Nanobody binding to a Bacillota PC4 C-terminal domain protein

The starting design is a 124-residue nanobody that sits with all three CDR loops against its target, a transcriptional coactivator p15 (PC4) C-terminal domain-containing protein from Bacillota. Every structure and binding effect described here comes from computation, not measurement.

Target sequence: MADFSFEIVEHLGVLGSPNNGWTKELNRVSYNGAPAKFDIRGWNEDHSRMTKGITLSIDEFNALRELIK

Starting design: QVQLVESGGGLVQPGGSLRLSCAASGFKDSFGTMGWFRQDPGKEREFVAALLVVLDRTAYADSVKGRFTISRDNAKNTLYLQMNNPKPEDTAVYYCARAKSFVDLIRGINIDYWGQGTQVTVSS

Computed backbone of the complex, before any changes:
Amino acid sequence: MADFSFEIVEHLGVLGSPNNGWTKELNRVSYNGAPAKFDIRGWNEDHSRMTKGITLSIDEFNALRELIK
Amino acid sequence: QVQLVESGGGLVQPGGSLRLSCAASGFKDSFGTMGWFRQDPGKEREFVAALLVVLDRTAYADSVKGRFTISRDNAKNTLYLQMNNPKPEDTAVYYCARAKSFVDLIRGINIDYWGQGTQVTVSS
């Protein structure tokens, strides 16, 4: 039994076209029951599998938004 | 227990105003993609307005643009629909909805939660 779990609680956007069934996305994701964070990574078509990626706190996400506006 | 409960419906005169509320409870966090739909008897539910809170992004059906405004009170976890200058054709049961995807919400698909509805009647 794997100890790892995740839940995509909100889909915020697609960052690119599908590549071989995988799409980079921005979501809010809860890992192992923790409060959801902003998450950038690749996902397969039914969101059952993920690539390596990065999470951002709300403060880090807001800082990113300021840098790119 | 996750719940969406609408209130604020009733009878309103054309050209008046009415504000609908949707209280959300039982959710893990205060963020979310939420919206309003409406339904005439015997017809499909129709998209009215959507709000993606974390990105402050809104969308409106063409029939209500400029008259209705969606907003949210983060402190109360409550979604609002301000209905200004209502018309008889706005008469319907109004439903609150929550989804994971803003685009899906607008399309009325993959909706996670629906409220029970509140009746709005615009008299002539």

Numbering runs sequentially along each chain, not by an antibody scheme. In CDR1, D29 forms a salt bridge with target R28, F31 rests against target R28 and I58, and T33 hydrogen-bonds to target E10. In CDR2, L52, V54 and L55 cover a hydrophobic patch formed by target L12, F38 and F61, and the V54 backbone hydrogen-bonds to R65 on a target helix. In CDR3, K100 and S101 lie along the target strand from I8 to H11, while R98 sits near the like charge of target R28.

Mutations are always in the nanobody. Each candidate is compared with the parent sequence, the best design up to that point.

1. R57L + A99S + I109E changes one CDR2 residue and two in CDR3, none in steady contact with the target. Predicted binding is reduced, and the parent sequence stays. The candidate has no reliable placement on the target. Lost contacts do not explain this, though the mutations may disturb how the loops are supported.

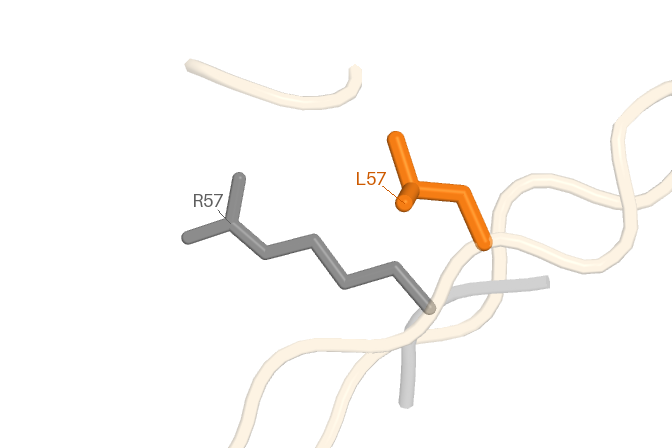
R57L, with no target residue near enough to draw; in the close-ups, old side chains are gray, new ones orange and target residues blue. In every panel, a dashed line is a polar contact in that particular model; the text follows the consensus of the predictions, so the two can differ.

2. L52V shortens a CDR2 leucine that lies against target L12. The candidate is predicted to bind better and becomes the parent sequence. V52 only grazes target E10 and L12. Nearby, V54 gains contact with target R28, the backbone hydrogen bond to target R65 passes from V54 to L55, and R98 is no longer close to target R28. The smaller side chain probably lets the loop settle more comfortably.

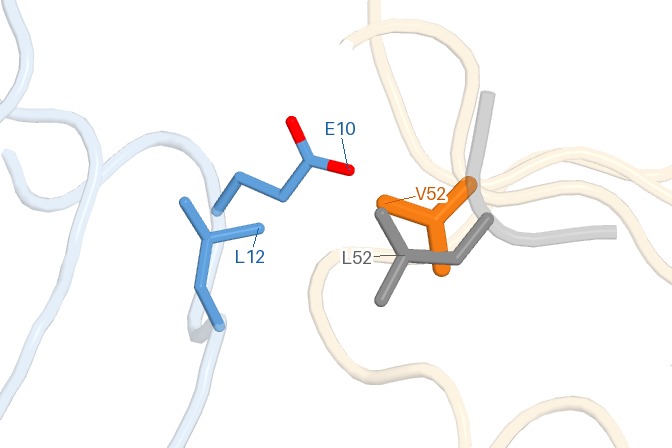
L52V with target E10 and L12.

3. K28T + V52R + R57L alters CDR1 and CDR2. Binder K28 has no lasting target contact, V52 lightly touches target E10 and L12, and R57 brushes L12. Predicted binding is greatly reduced, with no dependable bound arrangement. Arginine may be too large and too charged for position 52, but its effect cannot be separated from the others.

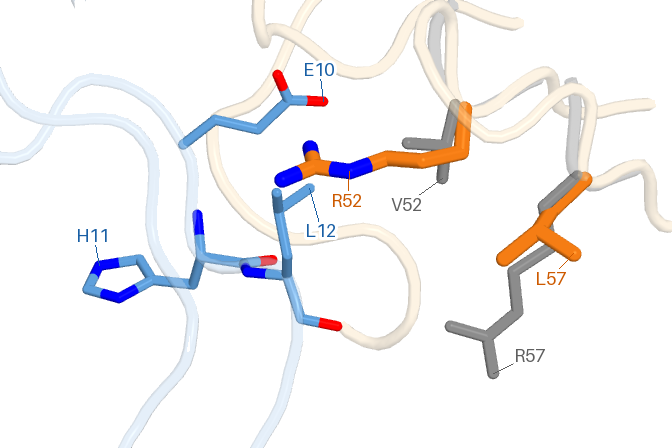
V52R and R57L laid onto the parent's pose, with target E10, H11 and L12.

4. V52D + V54I + S101F replaces V52, near target E10 and L12; V54, against target L12, R28 and F38; and S101, which skims target H11. This candidate is predicted to bind much more weakly, and its position on the target is uncertain. Aspartate at 52 would bring a negative charge close to E10, one plausible cause among the three changes.

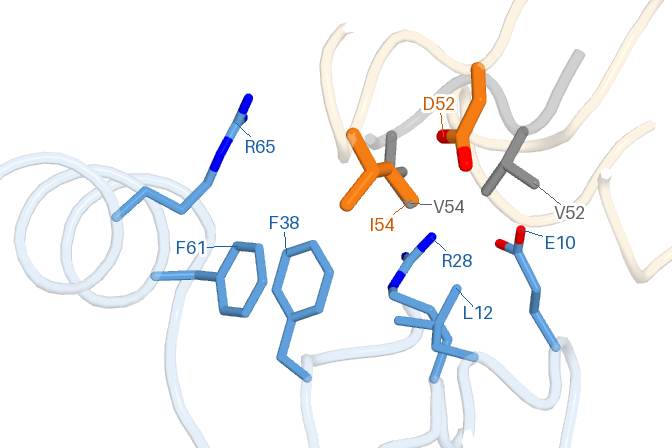
V54I and V52D with target E10, L12, R28, F38, F61 and R65.

5. F31Y + T33Y + F102L changes F31, which leans on target R28; T33, which hydrogen-bonds to target E10; and F102, at the fringe of target H11. The result is a large drop in predicted binding, and no convincing complex emerges. Tyrosine is unlikely to reproduce the short reach of threonine's hydroxyl to E10, although T33Y is not isolated here.

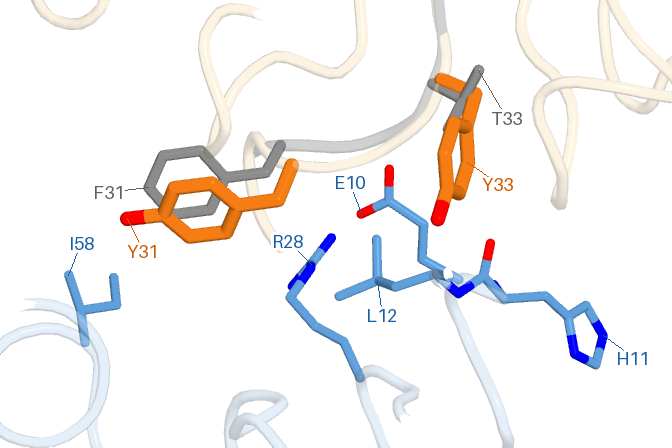
F31Y and T33Y laid onto the parent's pose, with target E10, H11, L12, R28 and I58.

6. R57K exchanges one positive side chain for another at a CDR2 position that just reaches target L12. Predicted binding is essentially unchanged, and the parent sequence keeps R57. K57 makes no steady contact, which suggests that the arginine's light touch contributes little.

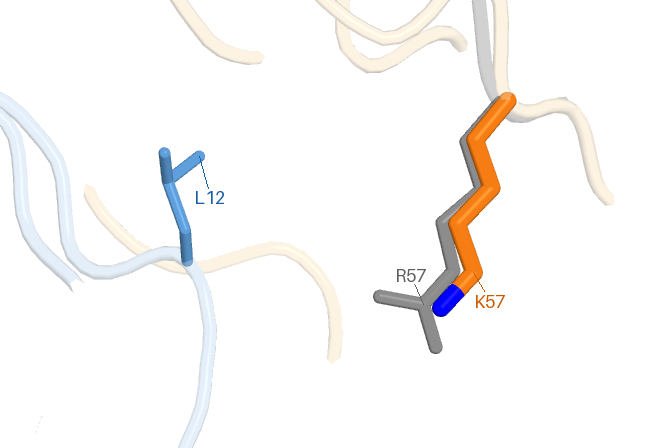
R57K with target L12.

7. K100T + S101Y + F102T rewrites a stretch of CDR3. K100 rests on target V9 and forms a backbone-to-backbone hydrogen bond with target H11, which S101 and F102 touch only lightly. The candidate is predicted to bind worse and cannot be placed with confidence. Changing three consecutive residues may upset the loop's alignment with the target strand.

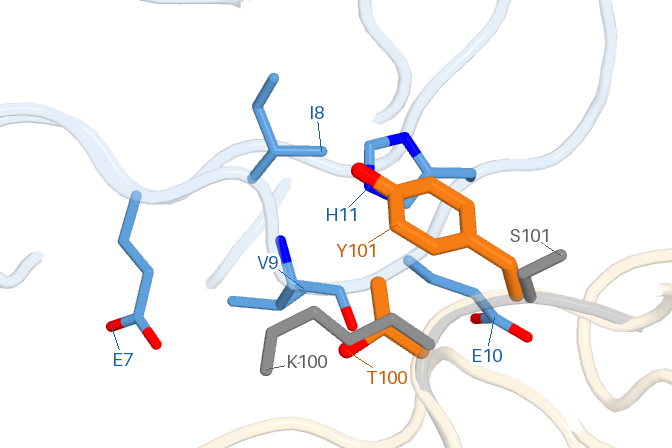
K100T and S101Y laid onto the parent's pose, with target E7 through H11.

8. K100Q puts a neutral amide in place of the lysine that contacts target V9 and pairs with the target H11 backbone. Predicted binding is reduced, and the bound position becomes uncertain. Glutamine could in principle make the same backbone bond, so the side chain itself seems to matter. Lysine's long hydrocarbon stem, or its positive charge near an acidic stretch of the target, may help hold CDR3 in place.

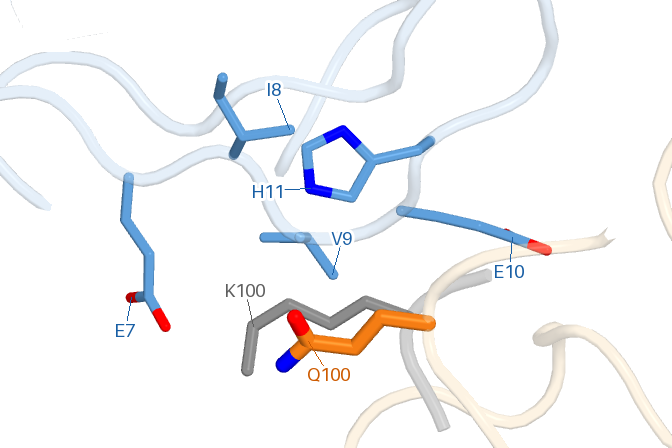
K100Q with target E7 through H11.

9. K28S + F31L + F102L shrinks three side chains. Binder K28 has no steady contact, F31 lies against target R28, and F102 grazes target H11. Predicted binding is improved, and all three mutations enter the parent sequence. L31 keeps the contact with target R28, while S28 and L102 make no lasting contact. V54 trades target R28 for F61 and takes back the backbone bond to target R65 from L55; R98 again nears target R28. Less bulk may allow better seating, but no single mutation can be credited.

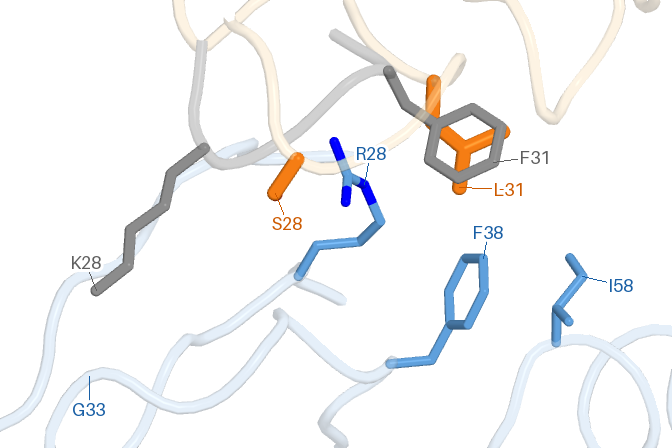
F31L and K28S with target R28, G33, F38 and I58.

10. V53G removes the side chain of a CDR2 residue that has no persistent contact with the target. The candidate is predicted to bind far worse. G53 makes no contact either, but L31 loses target R28, while K100 gains packing against target H11. Valine probably supports the loop's shape, whereas glycine allows much more backbone freedom.

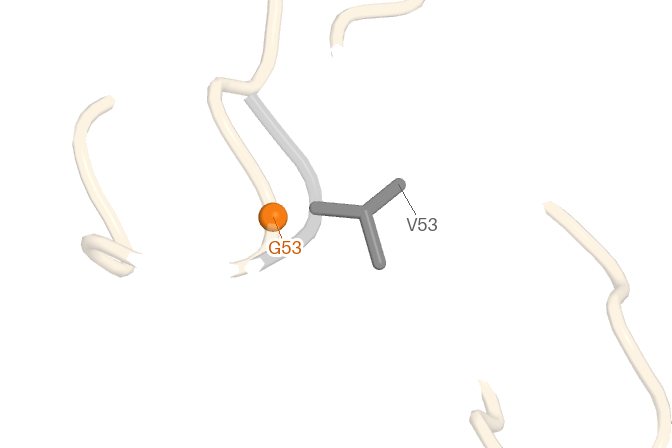
V53G, with no target residue near enough to draw.

11. V52N introduces a polar amide where valine lightly touches target E10 and L12. Predicted binding falls sharply. N52 does form a hydrogen bond with E10, but L55 loses its contact with target F61. The new bond apparently cannot repay the lost hydrophobic packing and the cost of taking a polar group out of water beside L12.

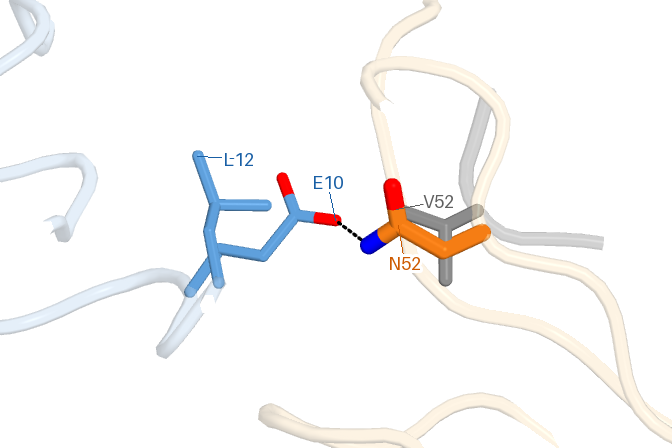
V52N with target E10 and L12.

12. G32D adds an acidic side chain to a CDR1 glycine that just meets target E10 and R28. This candidate is predicted to bind much more weakly, and no reliable complex is found. Although aspartate might pair with R28, it could also repel E10, and there may be no room for a side chain here.

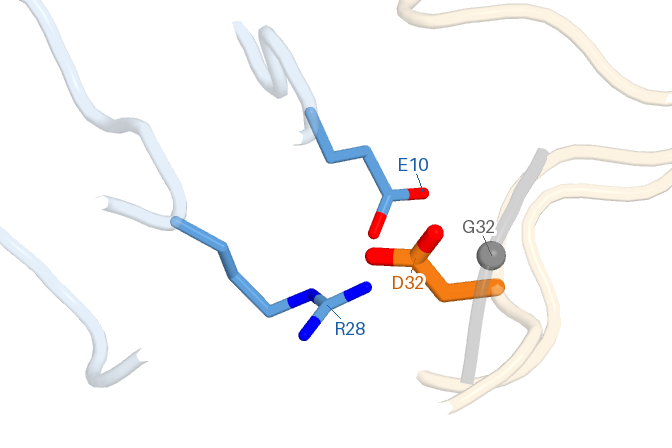
G32D laid onto the parent's pose, with target E10 and R28.

13. D29E lengthens the CDR1 acid that forms a salt bridge with target R28. Predicted binding is reduced. E29 keeps the bridge and adds a hydrogen bond to the backbone of target A36, and K100 gains packing on target H11, yet L31 comes away from R28. The extra methylene may shift CDR1 enough to spoil its neighbor's fit.

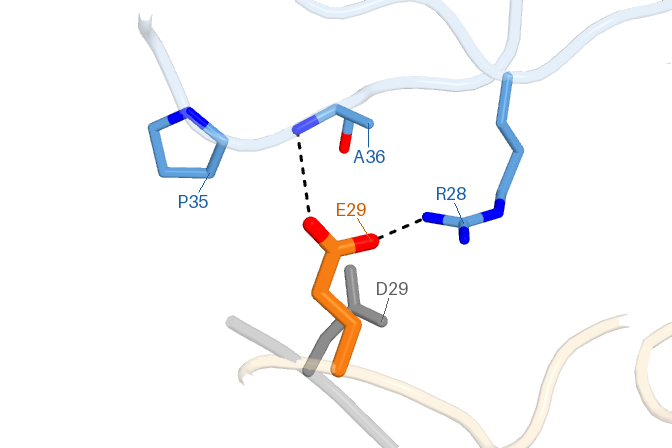
D29E with target R28, P35 and A36.

14. L31G + V54N + R57Y changes L31, which rests on target R28; V54, which covers target L12, F38 and F61 and bonds through its backbone to target R65; and R57, which brushes L12. The candidate is predicted to bind far worse and has no well-defined placement. Losing the leucine side chain could leave a gap over R28, though the other mutations may also contribute.

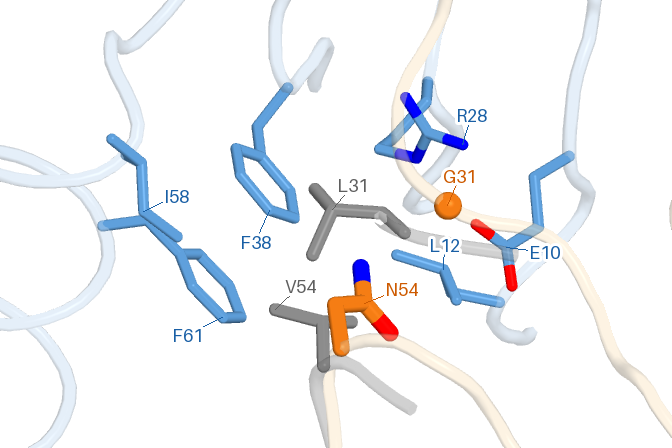
V54N and L31G laid onto the parent's pose, with target E10, L12, R28, F38, I58 and F61.

15. L31I + V54I + L102F makes three hydrophobic substitutions. L31 contacts target R28, V54 sits on target L12, F38 and F61, and L102 has no steady partner. Predicted binding is greatly reduced. I31 reaches target F38 as well as R28, I54 keeps valine's contacts, and F102 makes no lasting contact, but L55 loses target F61. Extra bulk at 54 may displace L55, although this candidate cannot single out a cause.

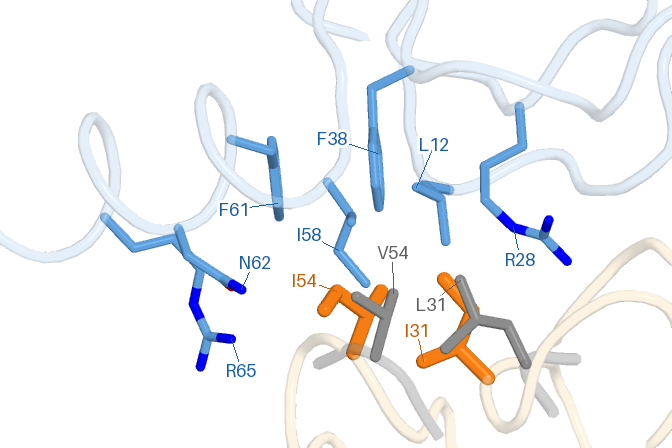
V54I and L31I with target L12, R28, F38, I58, F61 and R65.

16. K100Y places an aromatic ring at the CDR3 position that rests on target V9 and pairs with the target H11 backbone. The candidate is predicted to bind much worse. Y100 keeps the backbone bond and contacts target I8, E10 and H11 instead of V9. Elsewhere, L31 loses target R28 and V54 loses target F61. The ring may tilt the nanobody, and, like glutamine, it lacks lysine's charge.

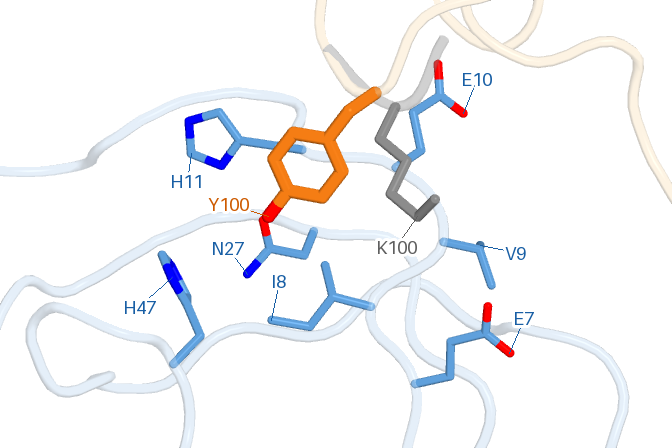
K100Y with target E7 through H11, N27 and H47.

17. D29Q + T33Y + V54F replaces D29, the salt-bridge partner of target R28; T33, hydrogen-bonded to target E10; and V54, on the target's hydrophobic patch. Predicted binding drops steeply, and the complex is poorly defined. Neutralizing the acid while inserting two large rings probably weakens the polar anchors and crowds the interface, in unknown proportions.

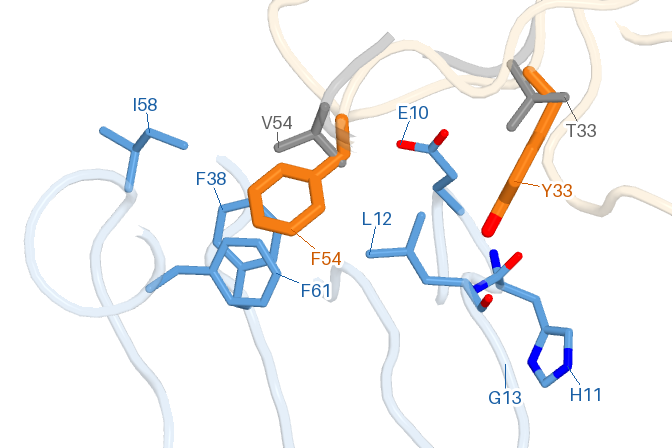
V54F and T33Y laid onto the parent's pose, with target E10, H11, L12, F38, I58 and F61.

18. V54S puts a small polar residue where valine covers target L12, F38 and F61 and hydrogen-bonds through its backbone to target R65. The candidate is predicted to bind more tightly and becomes the parent sequence. S54 keeps only the F38 contact and the bond to R65. L31 now reaches target I58 and the L55 backbone also bonds to R65, while S101 loses its packing on target H11. A smaller residue seems to let its neighbors approach the target helix.

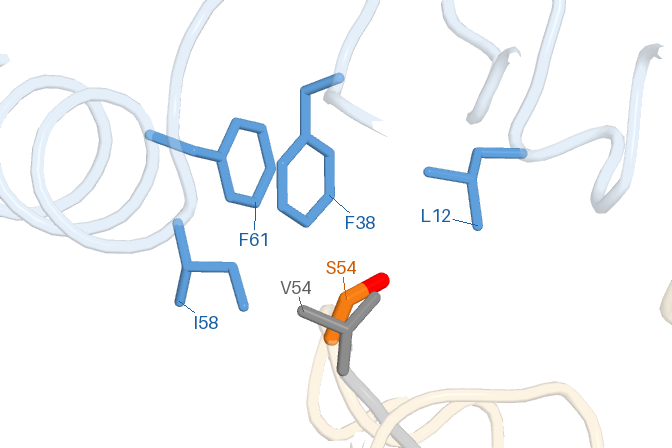
V54S with target L12, F38, I58 and F61.

19. V52L restores the starting leucine where valine grazes target E10 and L12. Predicted binding is reduced, so V52 stays. L52 packs more fully against L12, but the outcome agrees with candidate 2: this position appears to favor the shorter hydrophobic side chain.

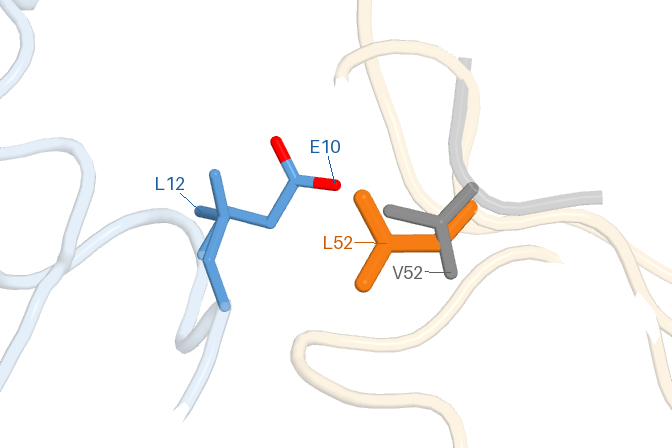
V52L with target E10 and L12.

The best design overall is candidate 18, which carries K28S + F31L + L52V + V54S + F102L. It is predicted to bind far better than the starting design, and its modelled interface is moderately confident.

Final design: QVQLVESGGGLVQPGGSLRLSCAASGFSDSLGTMGWFRQDPGKEREFVAALVVSLDRTAYADSVKGRFTISRDNAKNTLYLQMNNPKPEDTAVYYCARAKSLVDLIRGINIDYWGQGTQVTVSS

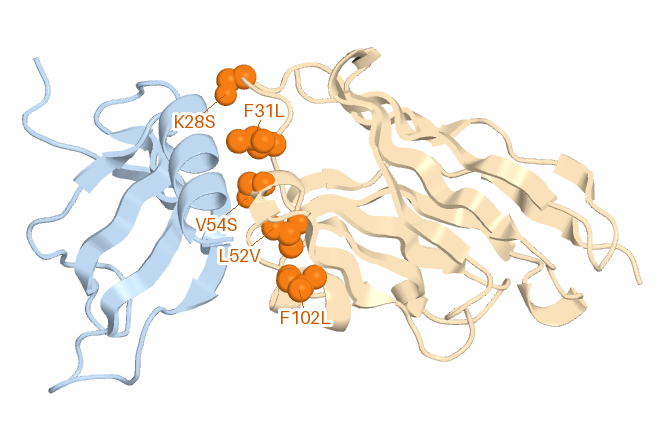
The final complex, with the target in pale blue, the nanobody in pale orange and side chains that differ from the start as orange spheres.

The predictions favor a binder that combines polar anchors with compact packing. In CDR1, they favor the short acid D29 for target R28 and retain T33 for hydrogen bonds to target E10, with glycine at 32 and L31 lying against target R28, F38 and I58. In CDR3, lysine is preferred to glutamine or tyrosine at 100, where it rests on target V9 and pairs with the target H11 backbone.

In CDR2, the predictions favor valine at 52 and 53 and a small serine at 54 against target F38, leaving L55 to cover target L12 and F61. Target R65 is held by the backbones of S54 and L55 and by a salt bridge from D56. Binder R98 remains near the like charge of target R28, and no candidate tests its replacement.

The computed results argue against a longer or polar residue at 52, glycine at 53, an acid at 32 and a longer acid at 29. Larger residues at 33 and 54 also fare poorly, though only in combinations. Above all, they weigh against gaining a local contact at the expense of L31 on target R28 or L55 on target F61.